Designing a Minibinder Against Ribosomal Protein uL13

The target is uL13, a protein of the large ribosomal subunit. Its binding site combines a loop running from proline through phenylalanine to a pair of serines, helices rich in arginine and lysine, and a short strand. All structures and binding effects described here are computed, not measured.

Target sequence: MEVIDAKNTILGRMATEVAKKAMSGEEIAIINSEFAVISGKKEDIFKKYLERKQRGTPQHGPFFPSSPDQIVRRTIRGMLPYKTKKGKEAFRRIKTYVGIPEKYKNMECRKIGKQIDKLKCNFVFIHELSKFLNGKK

Starting binder, 74 residues: GEEERLEELREDVLDVLENYEEGVKPEYRPVYEEIRALARQGRLAEVRRIALEMARRSYGREADLFGEILEALQ

This is the structural model for those sequences.
Amino acid sequence: MEVIDAKNTILGRMATEVAKKAMSGEEIAIINSEFAVISGKKEDIFKKYLERKQRGTPQHGPFFPSSPDQIVRRTIRGMLPYKTKKGKEAFRRIKTYVGIPEKYKNMECRKIGKQIDKLKCNFVFIHELSKFLNGKK
Amino acid sequence: GEEERLEELREDVLDVLENYEEGVKPEYRPVYEEIRALARQGRLAEVRRIALEMARRSYGREADLFGEILEALQ
């Protein structure tokens, strides 16, 4: 089990790397999912994700989650060949969490991808996106 | 075949349940455990019925849970 701290980490870059690790057979836990970031203008990001959420309902079509840990996990799913058996198995190796679960509090964690201190543009925390999406159910 | 398809659906539902387990609110714990038991038993029609009812009554992360269960069973 590899524990990855998503705090202040750019979601897309992290998601690509996690997907690669999971495809190679690694078991991965992502903590602090709510503090991952999406680069870009807040308004554009909110509009994009709201449109994805509003395309369907739980009963009648494509579903898009609004909780921070599941937004991160769904982003990683988009980096996998999820419709294949190998892709589904890889996805099952990935668990995502809000904050730090008790079982991982004493484990060494690492950072991957690109951090916000290297970012030269606007960004939005996943918790901000999640709050916006939950208000628009 | 049909048996393999049903087993994949069962595994997908169990994966959703495992991924949501940490954050299940106390008031949802009984229905969460009921769905998990039914899924383990392969009783997917019953899982779907309960998830549909709960999706209509739930908000936030709990609505996400039931929505992902329903998506897995499509």
């Amino acid at each position: 089990m590899e524990v990855i701290d998503a705090k202040n980490t750019i979601l897309g870059r992290m998601a690509t790397e996690v997907a690669k690790k999971a495809m190679s057979g690694e078991e991965i836990a992502i903590i602090n999912s709510e503090f991952a970031v999406i680069s870009g203008k807040k308004e554009d990001i909110f509009k994009k994700y709201l449109e994805r959420k509003q395309r369907g309902t739980p009963q009648h079509g494509p579903f898009f989650p609004s909780s921070p840990d599941q937004i991160v996990r769904r982003t990683i799913r988009g980096m996998l060949p999820y419709k294949t058996k190998k892709g589904k198995e890889a996805f099952r190796r990935i668990k995502t969490y809000v904050g730090i679960p008790e079982k991982y509090k004493n484990m060494e964690c690492r950072k991957i991808g690109k951090q916000i201190d290297k970012l030269k543009c606007n960004f939005v925390f996943i918790h901000e996106l999640s709050k916006f999406l939950n208000g628009k159910k | 075949g049909e048996e393999e398809r049903l087993e994949e659906l069962r595994e997908d539902v169990l994966d959703v349940l495992e991924n949501y387990e940490e954050g299940v609110k106390p008031e949802y714990r009984p229905v969460y455990e009921e769905i998990r038991a039914l899924a383990r038993q392969g009783r997917l029609a019953e899982v779907r019925r309960i998830a549909l009812e709960m999706a209509r009554r739930s908000y936030g992360r709990e609505a996400d849970l039931f929505g992902e269960i329903l998506e897995a069973l499509q």

Binder helix 1 lies along target R73, K88, R92 and K95, while helix 4 meets the target loop around F63. Each round mutates the reference, the best design so far, and is compared with it.

Round 1 tests D64L/G67I in helix 4. Binder D64 rests against target F63 and P65 and hydrogen-bonds to S66 and S67, including their backbone; binder G67 grazes target P58 and F63. The prediction flags a possible large loss of affinity. No reliable binding pose emerges. Leucine cannot make those hydrogen bonds and isoleucine may crowd the loop, but the two effects cannot be separated.

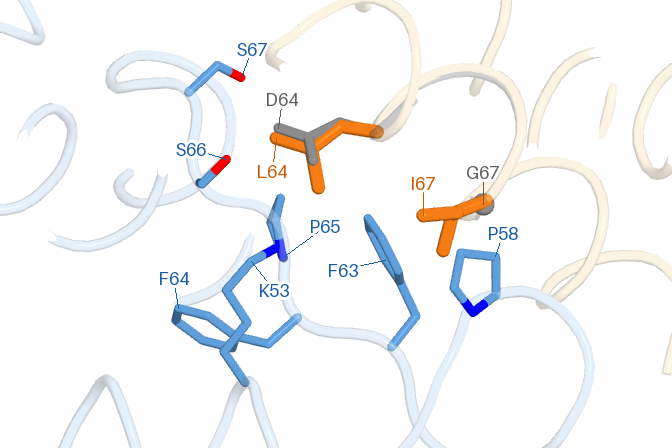
D64L/G67I, overlaid on the earlier pose, with old side chains gray, new ones orange, and target residues, including P58, F63 and S67, blue. These views use one predicted model apiece and draw its polar contacts as dashes; the description keeps to bonds found in a majority of the models.

Round 2 tests E68F. Binder E68, in helix 4, contacts target F63 and forms a salt bridge with R74. This mutation is predicted to weaken affinity greatly. The model cannot place the binder with confidence, perhaps because a rigid aromatic ring is too bulky here.

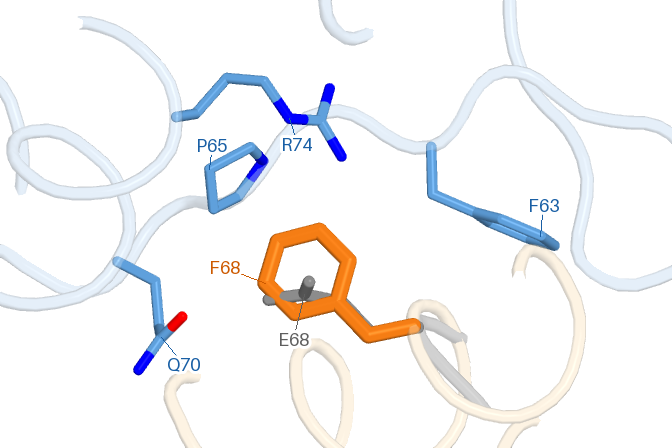
E68F beside target F63, P65, Q70 and R74.

Round 3 tests D64Y alone, replacing the aspartate that bonds to target S66 and S67. Probably, the prediction says, this leaves the binder holding the target far less tightly. Again there is no dependable pose, suggesting that tyrosine cannot stand in for a compact carboxylate at the loop backbone.

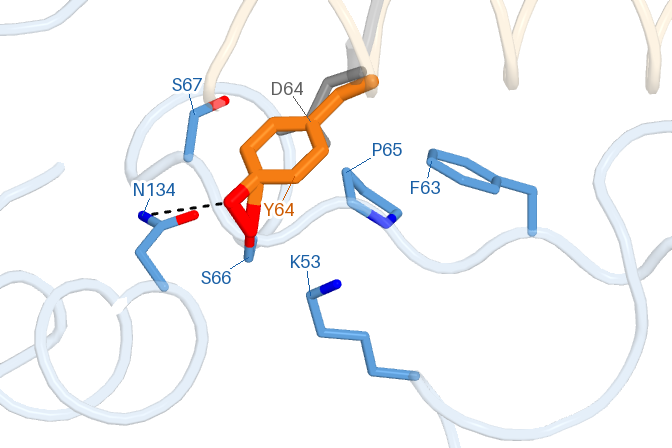
D64Y near target F63, P65, S66 and S67.

Round 4 tests E11K in helix 1, where binder E11 forms a salt bridge with target R92. The computed call is that binding is up, and E11K enters the reference. K11 lies against R92 despite their like charges, and binder E8 stops packing against target K88. These contacts do not readily explain the gain.

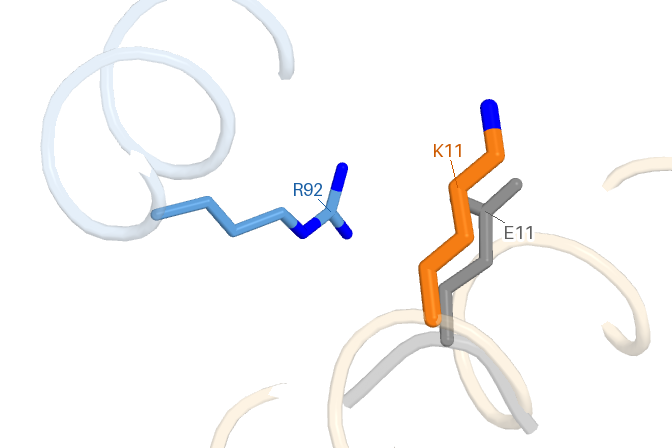
E11K beside target R92.

Round 5 tests E22Y/E68L. Binder E22, in a loop, only brushes target Y97 and P101; binder E68 contacts target F63 and R74. With this pair, the binder may well bind more avidly, by prediction, and both mutations are kept. Y22 settles against Y97 and P101, while L68 trades the salt bridge for packing against target F63 and Q70. Binder N19 also shifts a hydrogen bond from target Q70 to the T96 backbone. Better nonpolar contact is a plausible cause, with leucine fitting where phenylalanine did not, though neither mutation can be credited alone.

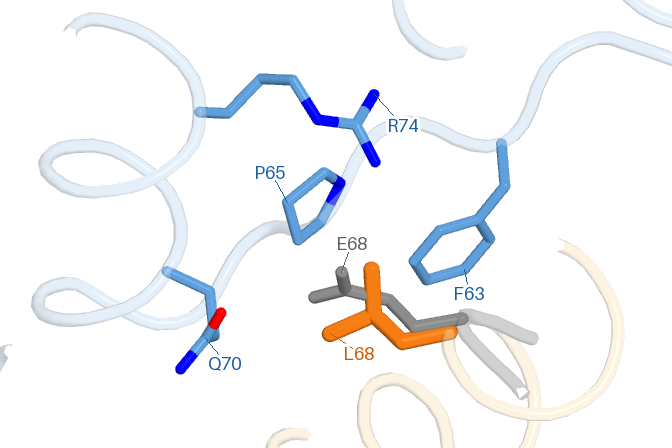
E68L among target F63, P65, Q70 and R74.

Round 6 tests D12E/R61I. Binder D12, in helix 1, pairs with target K88 and R92; binder R61, in helix 4, touches target S67 and pairs with D69. The model flags a possible steep drop in affinity, so the reference stands. E12 keeps only K88, and binder K11 leaves R92. I61 contacts target S66, S67 and N134 but cannot form the D69 salt bridge. The new packing apparently fails to repay the lost charge pairing.

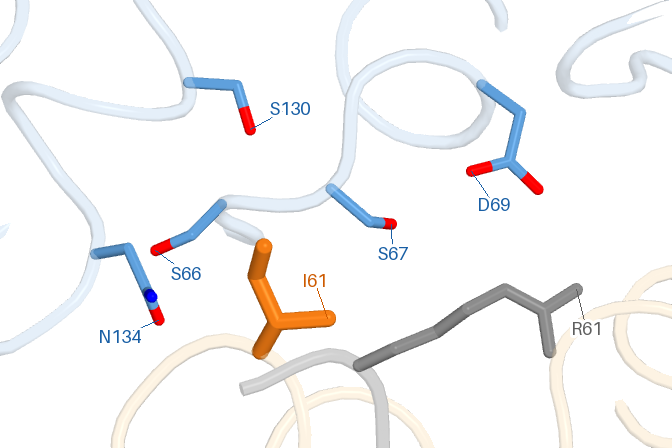
R61I near target S66, S67, D69 and N134.

Round 7 tests K11Q/N19F in helix 1. Binder K11 lies against target R92, while binder N19 contacts target R73 and K95 and bonds to the T96 backbone. The pair is predicted to weaken affinity sharply. No trustworthy pose remains. Phenylalanine may suit this polar spot poorly, but K11Q could also contribute.

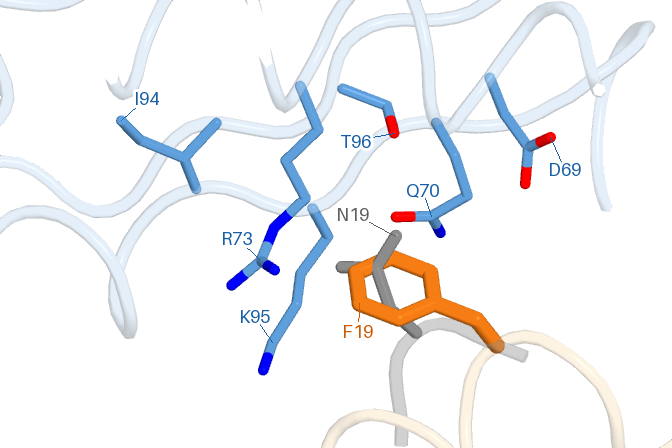
N19F near target R73, K95 and T96.

Round 8 tests Y32F in helix 2, where binder Y32 makes no lasting contact with the target. Predicted binding is probably about as tight as before, and Y32 stays. F32 also lies clear of the interface, so the missing hydroxyl presumably matters little.

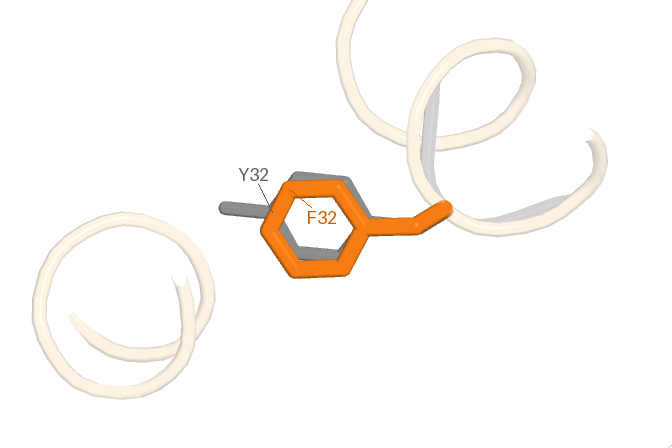
Y32F, with no target residue near enough to draw.

Round 9 tests D15E in helix 1. Binder D15 forms salt bridges with target R73 and K95 and rests against R92. The computed call is that binding is far down. E15 keeps these partners, but binder E18 loses target K95 and binder N19 loses its bond to target T96. The extra methylene seems to disturb neighboring contacts.

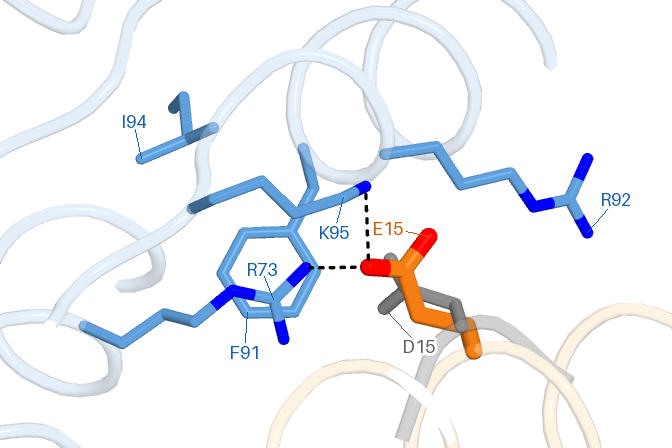
D15E among target R73, R92 and K95.

Round 10 tests D12K/Y20H/A63Y. Binder D12 pairs with target K88 and R92, binder Y20 in helix 1 rests on target Q70, and binder A63 in helix 4 scarcely reaches target F63. The model suggests this variant may well bind more avidly, and it becomes the reference. K12 touches K88 without a salt bridge, H20 stays on Q70, and Y63 packs against target P58 and F63. The added ring could explain the gain, but the three changes are confounded.

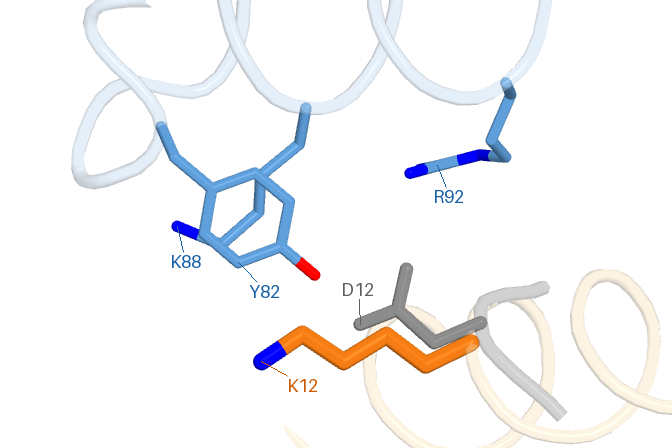
D12K near target Y82, K88 and R92.

Round 11 tests A55L in helix 3, where binder A55 now has no consistent target contact. The prediction points to little or no change in affinity, and A55 is retained. L55 reaches target P58 as binder Y63 loses it, so one contact may simply replace another.

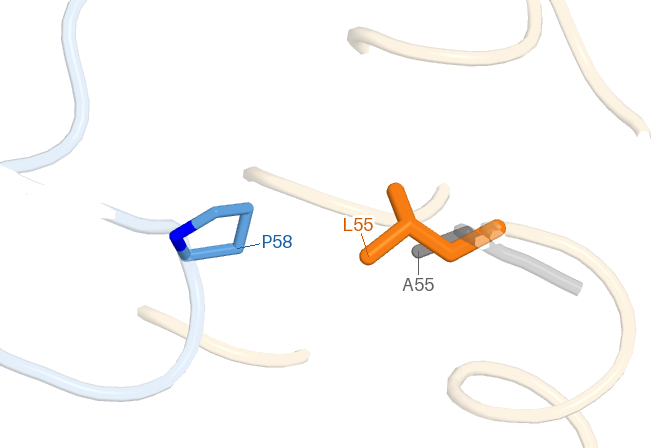
A55L beside target P58.

Round 12 tests D64E/E71K in helix 4. Binder D64 contacts target P65, S66 and S67; binder E71 rests on target F63 and pairs with R74 and R77. The pair is predicted to reduce affinity severely. The binder finds no credible pose. Glutamate may be too long for the loop, and lysine may be repelled by the arginines; either could be responsible.

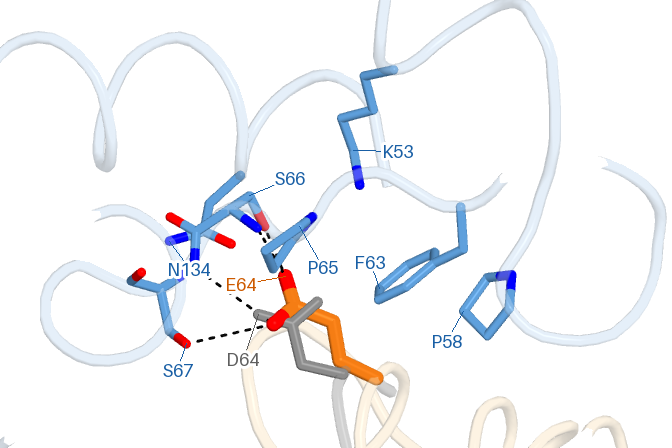
D64E near target P65, S66 and S67.

Round 13 tests R61F, replacing the binder arginine that pairs with target D69. According to the model, this probably leaves binding far less tight. F61 hardly reaches D69, and a new hydrogen bond from binder Y22 to D69 does not compensate. Together with round 6, this suggests that the salt bridge matters.

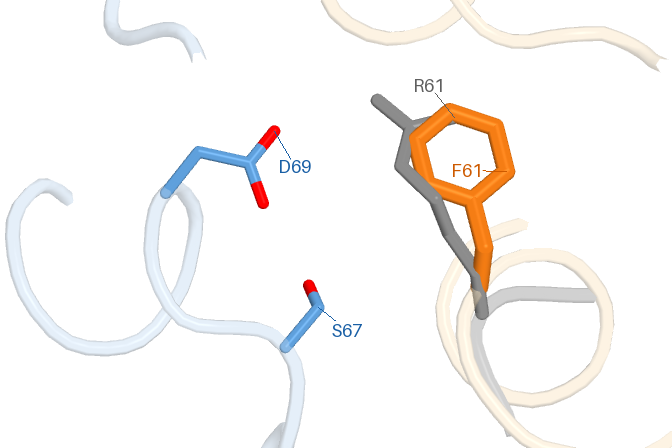
R61F near target S67 and D69.

Round 14 tests D15E on the current reference, where binder D15 pairs with target R73 and rests against R92. The computed call is that binding is down, though less steeply than in round 9. E15 adds a salt bridge to R92, but binder N19 loses its hydrogen bond to R73. In both settings, the longer side chain appears to unsettle N19.

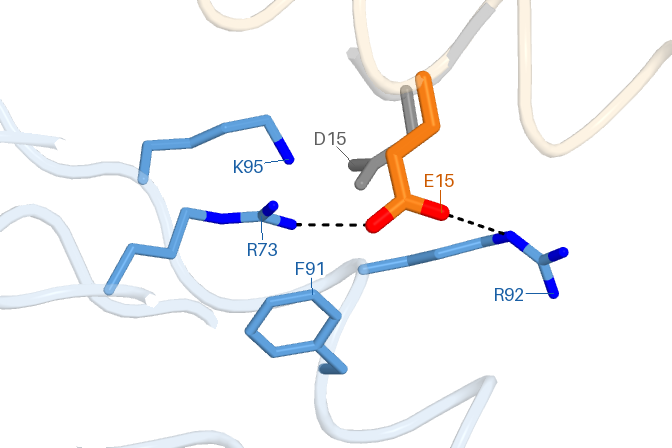
D15E with target R73, F91, R92 and K95.

Round 15 tests K12D, returning to the starting residue where binder K12 touches target K88. With it, the binder may well bind more avidly, the model indicates, and D12 joins the reference. Salt bridges to target K88 and R92 return, the likely source of the gain. Round 10 therefore seems to owe its advance to Y20H, A63Y or both, in spite of D12K.

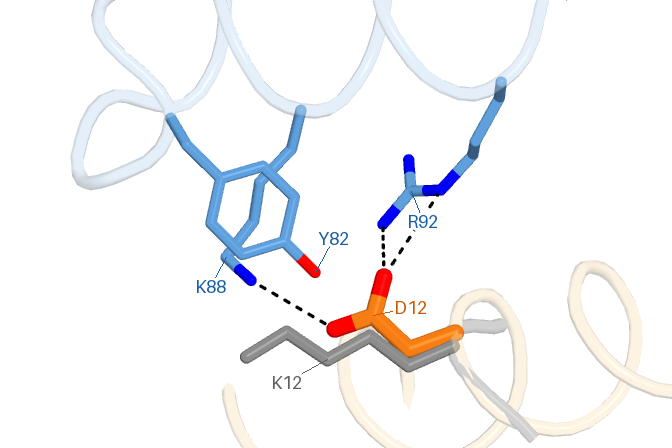
K12D beside target Y82, K88 and R92.

Round 16 tests E71D, shortening the binder glutamate that contacts target F63, R74 and R77. The prediction suggests essentially unchanged affinity, so E71 remains. D71 gives up the arginine salt bridges but hydrogen-bonds to the F63 backbone, while binder L68 gains contact with target P65. The exchanges may roughly cancel.

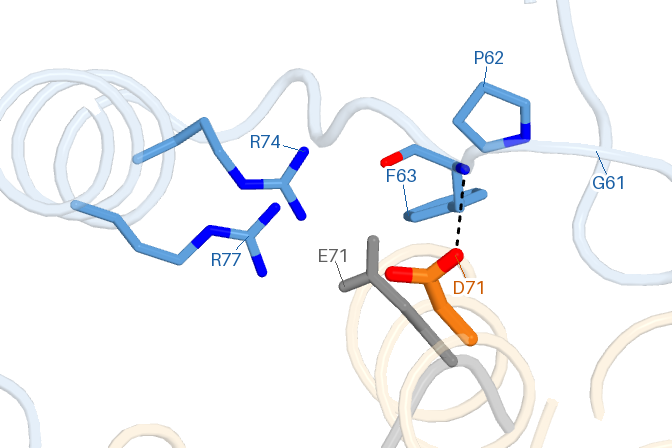
E71D near target F63, R74 and R77.

Round 17 tests N19L/G60Y/D64F. Binder N19 bonds to target R73 and touches K95, binder G60 in a loop skims target S67 and N134, and binder D64 bonds to target S66 and S67. The combination is predicted to weaken affinity drastically. No convincing pose is found. Losing D64 fits the earlier results, although the other mutations may share responsibility.

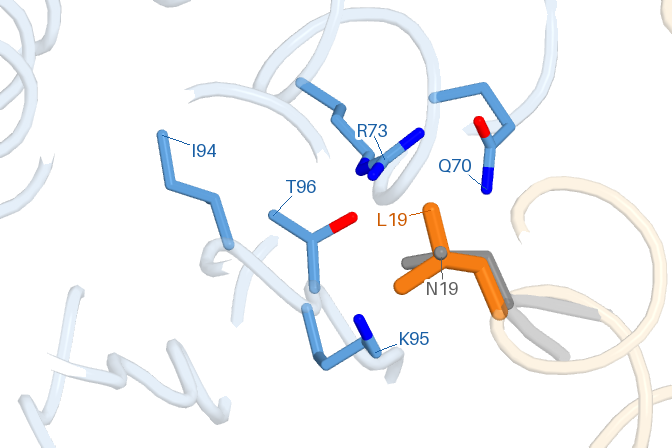
N19L, overlaid on the earlier pose, near target R73, K95 and T96.

The best design is the reference from round 15. It carries E11K/Y20H/E22Y/A63Y/E68L and is predicted to bind far better than the start, with a confidently modelled interface.

Final binder: GEEERLEELRKDVLDVLENHEYGVKPEYRPVYEEIRALARQGRLAEVRRIALEMARRSYGREYDLFGLILEALQ

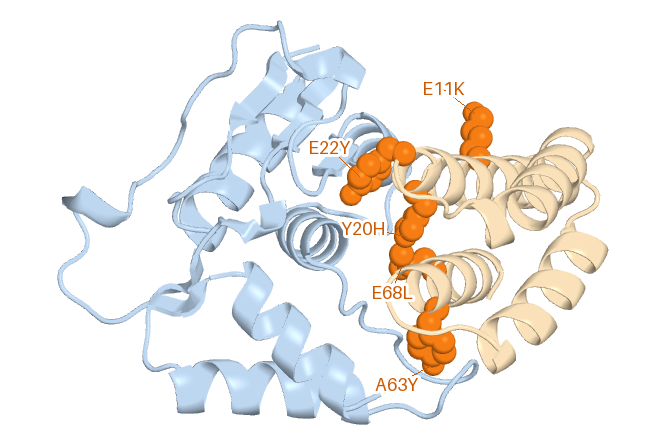
The final complex, with the target pale blue, the binder pale orange, and side chains that differ from the start as orange spheres.

Against uL13, the predictions favor a precise polar framework. Binder D64 should face the target S66 and S67 backbone, since every variant replacing it loses a reliable pose. Short acids at binder 12 and 15 suit target K88, R92, R73 and K95, and binder R61 complements target D69. Binder N19 is best left polar, although it was never changed alone. Binder 71 accepts either acid, and lysine is preferred to glutamate at binder 11 for reasons that remain unclear.

Around this framework, the favored designs place binder Y63 and L68 against target F63, H20 against target Q70, and Y22 against target Y97, though their individual contributions are unresolved. The predictions argue against lengthening binder D15, putting lysine at 12 or phenylalanine at 68, and trading D64 or R61 for hydrophobic bulk.